Reshaping a nanobody interface with the quinol monooxygenase YgiN

Target, YgiN from Desulfovibrio (possibly one domain of it): MDSIKIVAEIKLKPEYRQELFPVLQALVEGSLTETGNNVYDLTENMSLPGHFFVIEEWKSDKAIEEHNETPHFKAFVTAIDVKGVALSITKPKSLF

Starting nanobody: EVQLVESGGGLVQAGGSLRLSCAASGSPLSEIMTRWYRQAPGKQRELVASIIFGDSTRYVDSVKGRFTISRDNAENTLYLQMNSLKPEDTAVYYCWDNGPGGDPDGYWGQGTQVTVSS

Modelled complex:
Amino acid sequence: MDSIKIVAEIKLKPEYRQELFPVLQALVEGSLTETGNNVYDLTENMSLPGHFFVIEEWKSDKAIEEHNETPHFKAFVTAIDVKGVALSITKPKSLF
Amino acid sequence: EVQLVESGGGLVQAGGSLRLSCAASGSPLSEIMTRWYRQAPGKQRELVASIIFGDSTRYVDSVKGRFTISRDNAENTLYLQMNSLKPEDTAVYYCWDNGPGGDPDGYWGQGTQVTVSS
Repeated sequence: MDSIKIVAEIKLKPEYRQELFPVLQALVEGSLTETGNNVYDLTENMSLPGHFFVIEEWKSDKAIEEHNETPHFKAFVTAIDVKGVALSITKPKSLF
Repeated sequence: EVQLVESGGGLVQAGGSLRLSCAASGSPLSEIMTRWYRQAPGKQRELVASIIFGDSTRYVDSVKGRFTISRDNAENTLYLQMNSLKPEDTAVYYCWDNGPGGDPDGYWGQGTQVTVSS
């Protein structure tokens, strides 16, 4: 079974950074404990503060479904319901 | 260019139902965060419901159990099913999404009026 790659982009306005960072840290820490997770790496664009990429790899679609039900993911979803945060998701495919 | 067009609003008696639609172009709704907001006369615009990829949904407490947000990826359309409507649900309803590549300010539709009479 092929693993599933995700690149998530999170863009936030400066005034939300301090509020969101504990939630983002908990999201990363929790995601790394999930059996279905291979990679979960929150990175920030070195040239654009407040612009983040989460580089993810999951063992299956079911692993992603289980992730979406975790307390750390639900806390993240609740926190980003504010206006100053944008989230987009891409599922890239390996070419080689 | 992102365009969002709401429809389905109208006048309905308390206890009735409406289904709002938001047709999106330039924004693939399956890949981004999308939301319904509403603004009642004299009040600030407030979040009503949101949906993100994997169909994770959230609702403000005042509409839980009565409203359902959903999307049709094939039609690139966001929906809000509103049941058991109350006069306090009277507002202009707006759809919002953060656009391709994510823009925290996002993109707004023009709104559709919902009026609930007692």

The site on the target combines a helical face, including Phe73, Val77, Ile80 and the acidic Asp81, with a loop from Gly84 to Leu87 and strands bearing Glu9, Lys11, Ser88 and Ile89. At the start, the nanobody's CDR2 lies against the helical face, CDR1 reaches from target Ile80 to Ile89, and CDR3 meets the loop and target Lys11 and Lys13. Residues are numbered sequentially along each chain, not by an antibody convention.

All structures here are modeled, and every binding outcome is a prediction drawn from them, with nothing measured. Each mutant is built on and compared with the reference, meaning the best design so far.

1. P100I/G101S/P104T gives a large predicted gain over the starting design. In CDR3, position 100 has no steady target contact before or after, and Ser101 lacks the backbone hydrogen bond that glycine makes to target Lys11. Pro104 lies against target Lys11, Lys13 and Gly84 through Ala86, whereas Thr104 only grazes Lys11 and Ala86. The pose shifts: binder Glu31 and Met33 lose backbone pairing with the target, while binder Arg35 gains a salt bridge to target Asp81 and binder Ile32 reaches target Leu87. Removing prolines may let the nanobody settle differently, but no single mutation can be credited. This mutant becomes the reference.

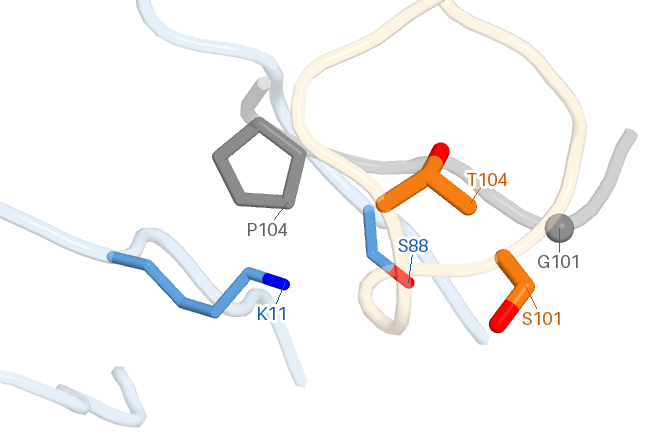
P104T and G101S near target Lys11 and Ser88, with old side chains in gray, new ones in orange and target residues in blue. The close-ups each come from a single predicted structure, whose polar contacts are dashed; only those that persist from model to model count as bonds in the text.

2. R58G is predicted to weaken binding greatly. In CDR2, Arg58 forms a salt bridge with target Asp81, rests on Val77, and hydrogen bonds to Thr78 and the Lys74 backbone. Glycine has no side chain to do any of this, which probably explains why the mutant has no reliable placement.

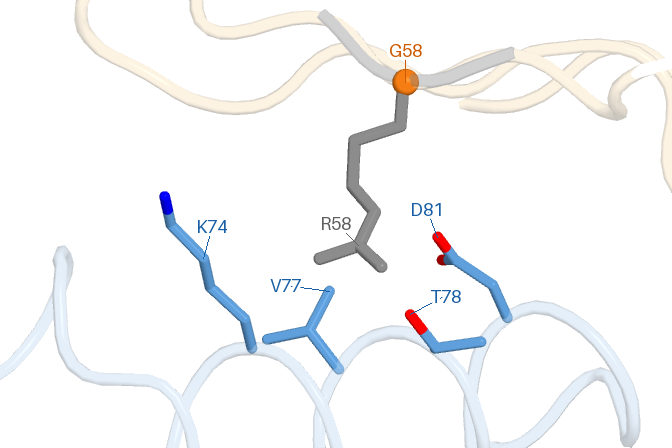
R58G beside target Lys74, Val77, Thr78 and Asp81.

3. R35H/I52T/D103R comes out far behind in the prediction. In the reference, Arg35 of CDR1 pairs with target Asp81, Ile52 of CDR2 touches target Val77, and Asp103 of CDR3 has a backbone hydrogen bond with target Lys11. Histidine is shorter than arginine and mostly neutral, threonine is less hydrophobic than isoleucine, and Arg103 could repel the lysine. Any of these may contribute, and the modeled complex is too uncertain to say which.

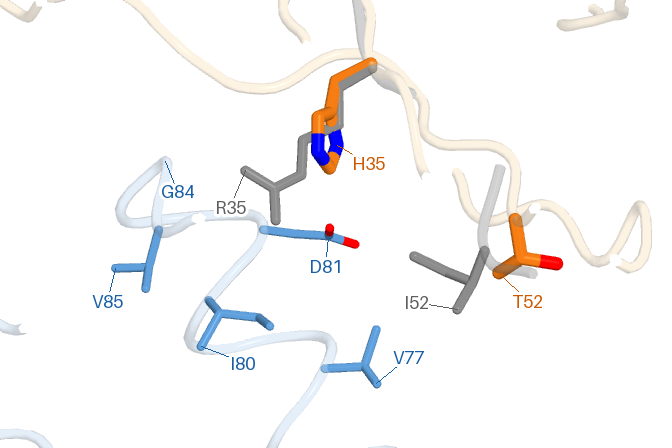
R35H and I52T with target Val77, Ile80, Asp81, Gly84 and Val85.

4. R35A brings a large predicted loss. Alanine gives up the salt bridge to target Asp81, the packing against Gly84 and a hydrogen bond to the Val85 backbone, and no dependable binding mode emerges. This mutation isolates binder Arg35, whose long, charged side chain appears to tie the nanobody to both helix and loop.

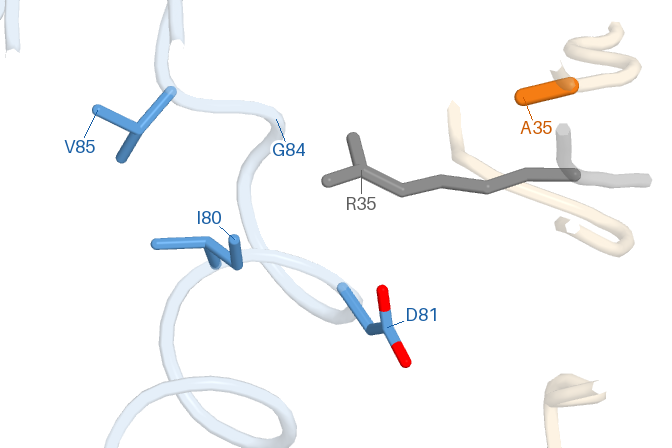
R35A facing target Ile80, Asp81, Gly84 and Val85.

5. F53Y is predicted to be severely damaging. Phe53 of CDR2 nestles among target Asn68, Phe73 and Ile89. Tyrosine adds only a hydroxyl, yet the nanobody can no longer be placed with confidence. The ring tip may have no room for that group, or no partner to replace the water it sheds.

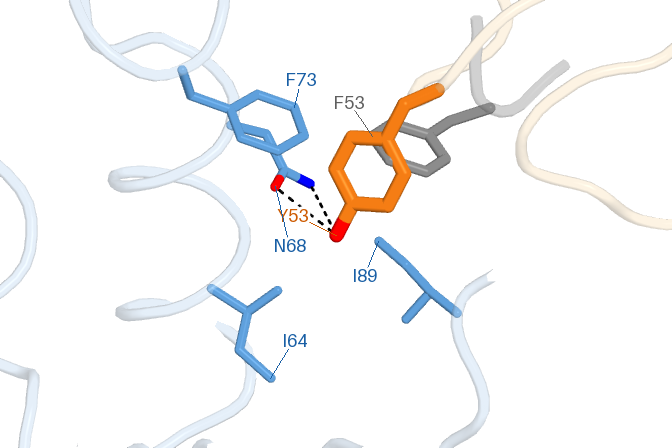
F53Y among target Ile64, Asn68, Phe73 and Ile89.

6. R35W/G102N/D105Q falls far behind in the prediction, with no convincing complex. Tryptophan puts a bulky neutral ring where arginine pairs with target Asp81. In CDR3, asparagine may constrain the Gly102 backbone, which hydrogen bonds to target Lys11, while binder Asp105 has only glancing contacts to lose. Given R35A, the missing arginine could be explanation enough.

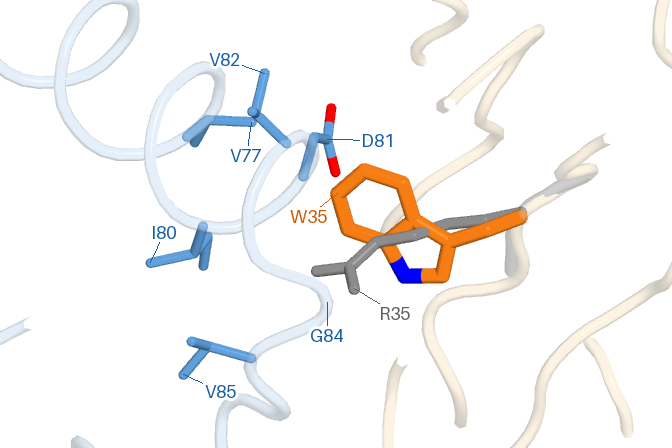
R35W with target Val77, Ile80, Asp81, Val82, Gly84 and Val85.

7. F53L/R58H/S101I shows a predicted loss. Leu53 keeps contact with target Phe73 but not Asn68 or Ile89, and His58 retains no steady contact with the helix. Ile101, at a previously unengaged position, merely brushes target Ser88 through Thr90. Binder Trp96 and Gly102 also lose their contacts with target Val85 and Lys11, respectively. Thinner CDR2 contact is a plausible cause, though the mutations cannot be judged separately.

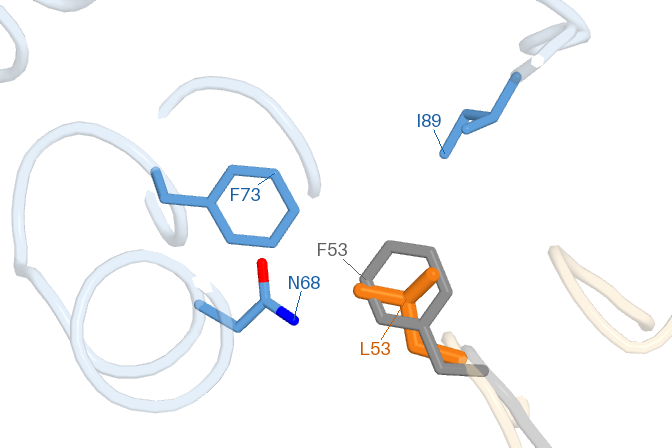
F53L next to target Asn68, Phe73 and Ile89.

8. R35I is predicted to weaken binding sharply. Isoleucine offers more packing surface than alanine, but it can neither pair with target Asp81 nor donate a side-chain hydrogen bond to the Val85 backbone. The placement is again uncertain, suggesting that hydrophobic bulk cannot stand in for these polar contacts.

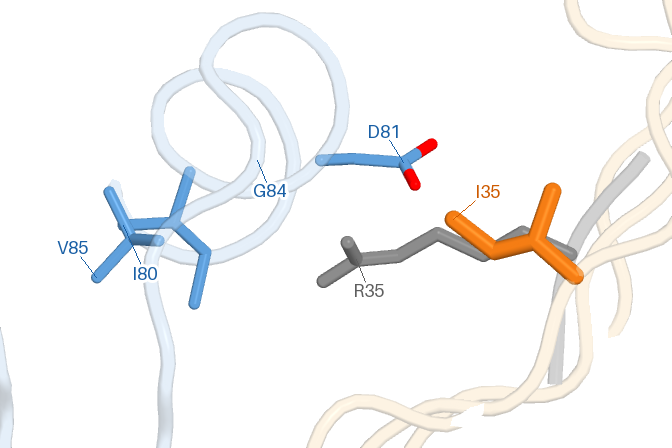
R35I opposite target Ile80, Asp81, Gly84 and Val85.

9. I32V/R35W/F53P produces a large predicted loss and no trustworthy pose. Valine shortens a CDR1 side chain that lies along target Leu87, Ser88 and Ile89. Proline removes the ring that meets target Phe73 and restricts the CDR2 backbone. Since tryptophan also removes the salt bridge from position 35, this says little about either of the other mutations alone.

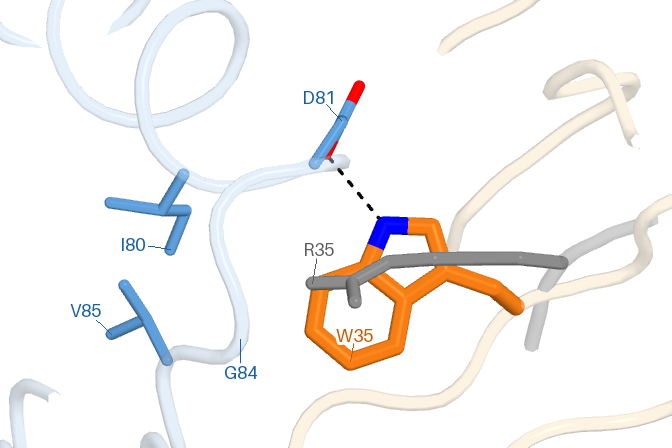
R35W near target Ile80, Asp81, Gly84 and Val85.

10. R35L/G102F/D103Q is predicted to be highly damaging. Leucine cannot supply the charge that arginine presents to target Asp81. Binder Gly102 and Asp103 both have backbone hydrogen bonds with target Lys11, and a large ring in place of glycine could distort that stretch of CDR3. The model settles on no clear arrangement, so this remains an inference.

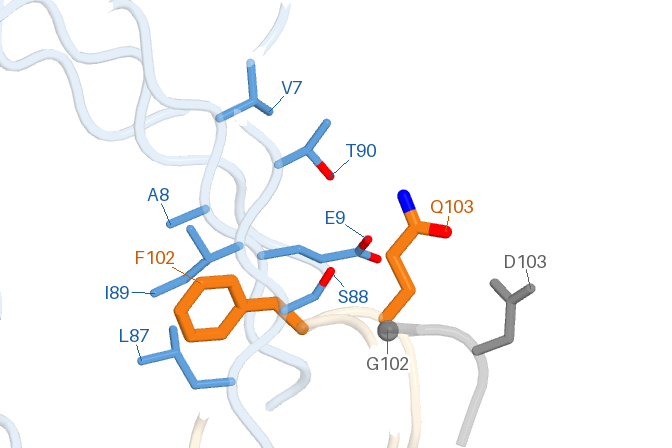
G102F and D103Q beside target Val7 through Glu9 and Leu87 through Thr90.

11. S50G comes out far behind in the prediction. Ser50 of CDR2 hydrogen bonds to target Asp81, the same carboxylate that binder Arg35 and Arg58 engage. With glycine, the complex is poorly defined. The lost hydroxyl, perhaps together with a looser backbone, may explain why so small a change matters so much.

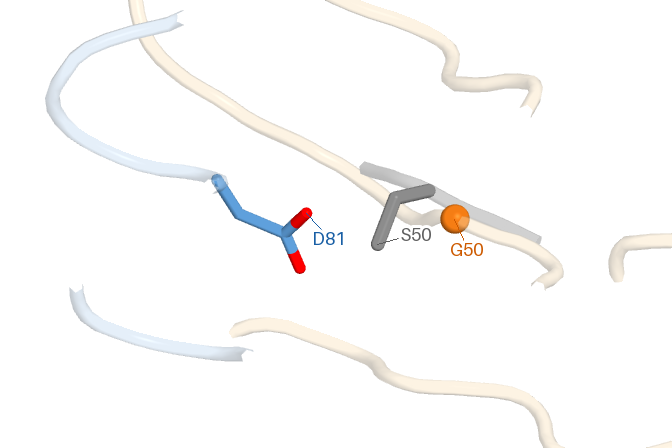
S50G and target Asp81.

12. R35S/T104S/D105E leads to a large predicted loss, leaving the pose in doubt. The CDR3 mutations are conservative and affect residues that only skim the target around Lys11 and Ala86. Position 35 is the likelier cause: serine is polar, but lacks the reach and charge to link target Asp81 with the Val85 backbone.

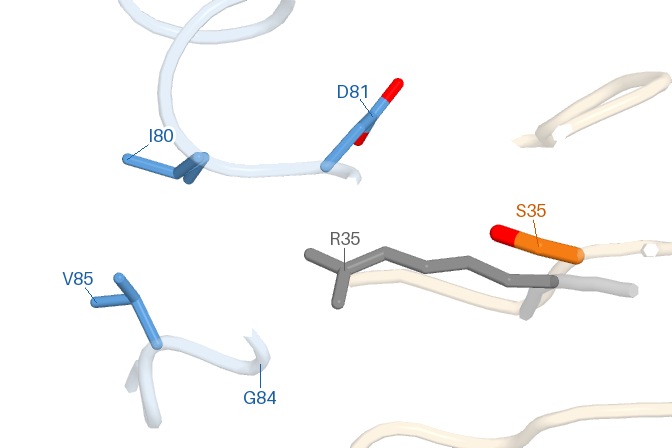
R35S with target Ile80, Asp81, Gly84 and Val85.

13. M33E is predicted to weaken binding greatly. Met33 of CDR1 rests against the hydrophobic target residues Ile80 and Leu87. Glutamate has a similar length, but would bring a negative charge onto that patch and close to target Asp81. Both features are likely unfavorable, and no credible binding mode is found.

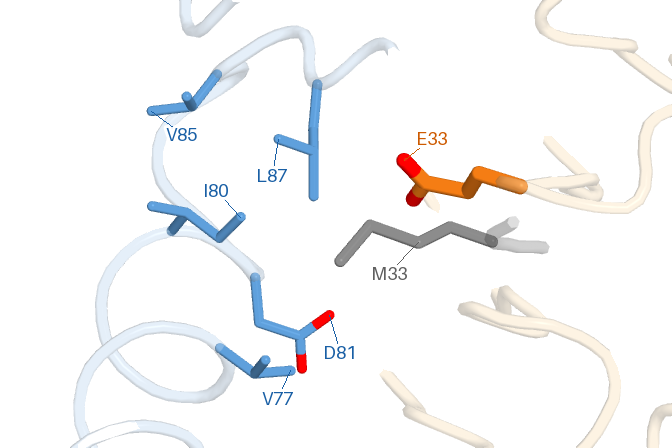
M33E among target Val77, Ile80, Asp81, Val85 and Leu87.

14. R58L/S101A/T104K trails far behind in the prediction and cannot be positioned reliably. Leucine might still cover target Val77, but cannot reproduce arginine's bonds to Lys74, Thr78 and Asp81. Binder Ser101 has no steady contact to lose, while Lys104 could put a like charge near target Lys11. The result agrees with R58G without isolating position 58.

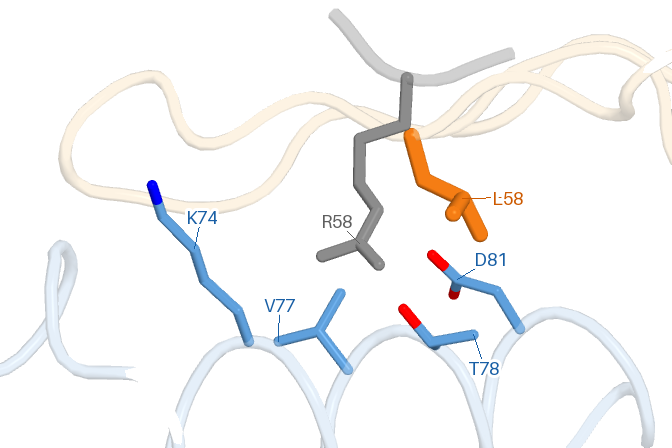
R58L alongside target Lys74, Val77, Thr78 and Asp81.

15. I52Y gives a predicted loss. Tyrosine touches target Val77 just as isoleucine does, so the contact changes lie elsewhere. Binder Arg58 loses its hold on target Val77 and the Lys74 backbone, and binder Ile32 leaves target Ser88. The larger ring seems to disturb its neighbors without adding contacts of its own.

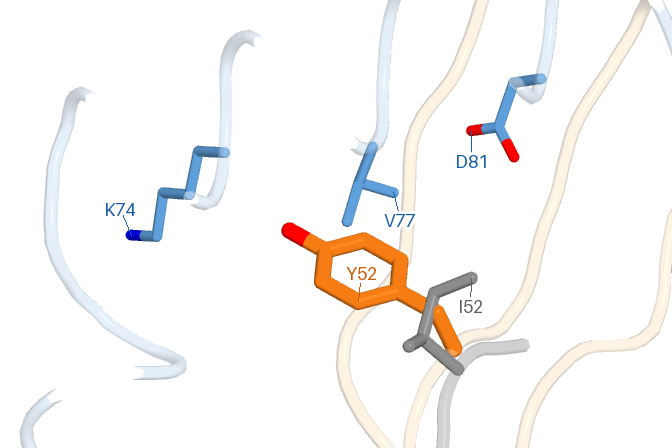
I52Y near target Lys74, Val77 and Asp81.

16. F53I comes out ahead in the prediction. Isoleucine keeps contact with target Asn68 and Phe73, and exchanges Ile89 for Lys74 and Val77. Binder Ile32 and Met33 now also reach target Val77, and Met33 meets target Asp81. In return, binder Tyr37 and Leu47 lose contact with that aspartate, and Ile32 with target Ser88. A compact, branched side chain may let the nanobody sit more snugly on the helix. This mutant becomes the reference.

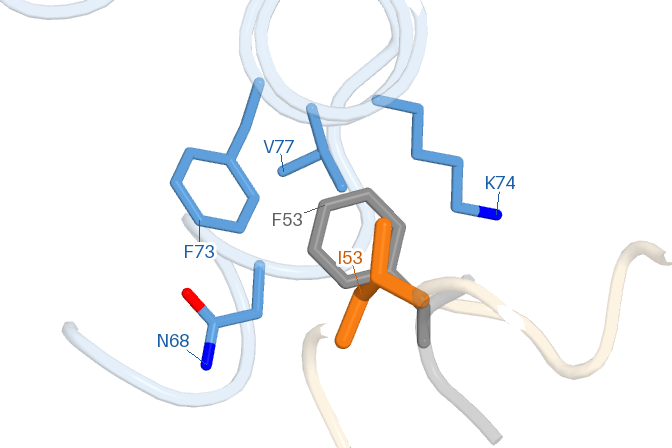
F53I with target Asn68, Phe73, Lys74 and Val77.

17. R35K/I52E/N98F is predicted to be severely damaging, and the complex is left unresolved. Lysine keeps the charge but has fewer hydrogen bond donors than Arg35, which now engages target Asp81 and the Gly84 and Val85 backbones. Glu52 puts an acid where isoleucine touches target Val77, Thr78 and Asp81. In CDR3, Phe98 cannot make asparagine's hydrogen bond to the target Leu87 backbone. Whether lysine alone would serve remains open.

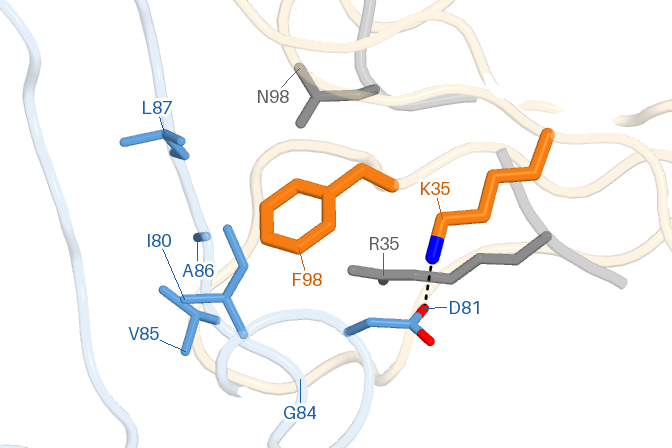
N98F and R35K by target Ile80, Asp81 and Gly84 through Leu87.

18. D103N is predicted to be tolerated, finishing about level with the reference. Asp103 now lies near the like-charged target Glu9 and has a backbone hydrogen bond with Ser88. Asparagine removes the charge but only grazes Ser88, while binder Thr104 gains contact with target Glu9 and a hydrogen bond to Lys11. These changes may cancel out, and the mutation is not carried forward.

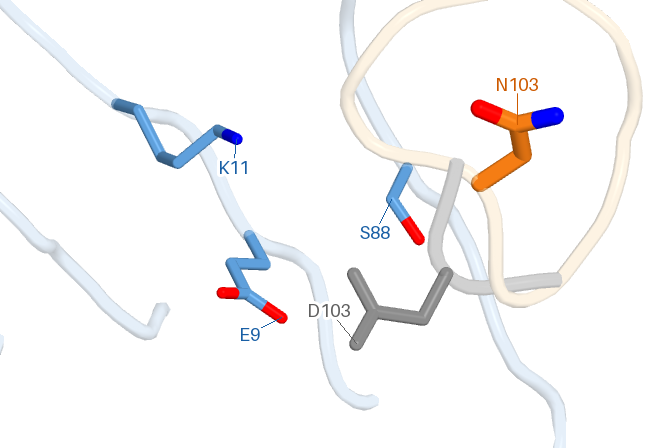
D103N near target Glu9, Lys11 and Ser88.

19. T104P, which restores the starting residue, causes a large predicted loss. Thr104 touches target Ala86 and Ser88 only lightly, so its contacts do not explain why the pose becomes unreliable. Proline restricts the backbone and lacks an amide hydrogen, which may be incompatible with the present shape of CDR3. The reference keeps threonine.

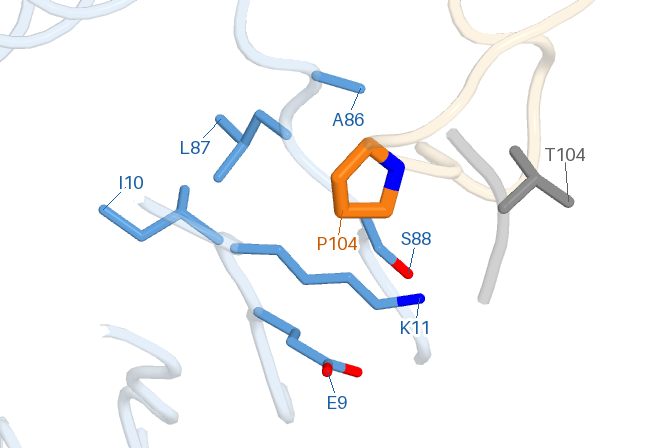
T104P with target Glu9 through Lys11 and Ala86 through Ser88.

The best design overall is mutant 16, which carries F53I/P100I/G101S/P104T. Its modeled interface is confident, and it shows a large predicted gain over the start.

Final nanobody: EVQLVESGGGLVQAGGSLRLSCAASGSPLSEIMTRWYRQAPGKQRELVASIIIGDSTRYVDSVKGRFTISRDNAENTLYLQMNSLKPEDTAVYYCWDNGISGDTDGYWGQGTQVTVSS

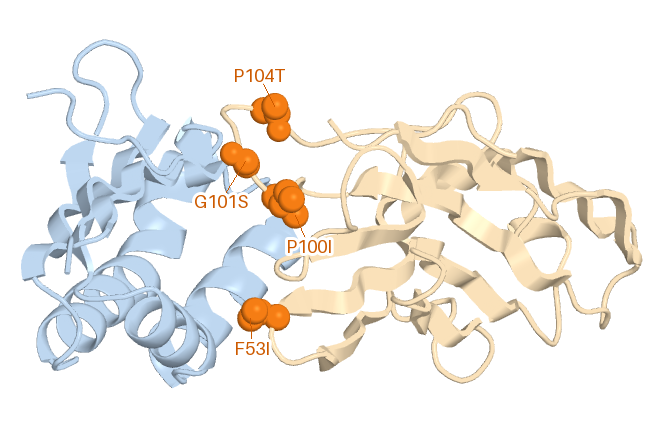
The final complex, with the target in pale blue, the nanobody in pale orange and the side chains that differ from the start as orange spheres.

Against this target, the predictions favor a binder that surrounds target Asp81 with positive charge and hydrogen bond donors. Binder Arg35, Ser50 and Arg58 fill that role, and removing any one of these side chains gives a large predicted loss. Arg35 also holds the backbone of the adjoining target loop, and every mutant lacking it falls far behind.

Around this polar center, the predictions favor nonpolar side chains of moderate size. Binder Ile32, Met33, Ile52 and Ile53 converge on target Val77 and between them cover Phe73, Ile80 and Leu87. Isoleucine does better than phenylalanine at binder position 53, while tyrosine at 52 or 53 and glutamate at 33 are best avoided.

In CDR3, the final model has Asn98 bonded to the target Leu87 backbone, Gly102 to target Ser88 and Ile89, and Asp105 paired with target Lys11, although none of these is tested alone. Binder position 103 accepts aspartate or asparagine, and the separate roles of Ile100 and Ser101 are unknown. At position 104, the predictions favor threonine and weigh heavily against proline.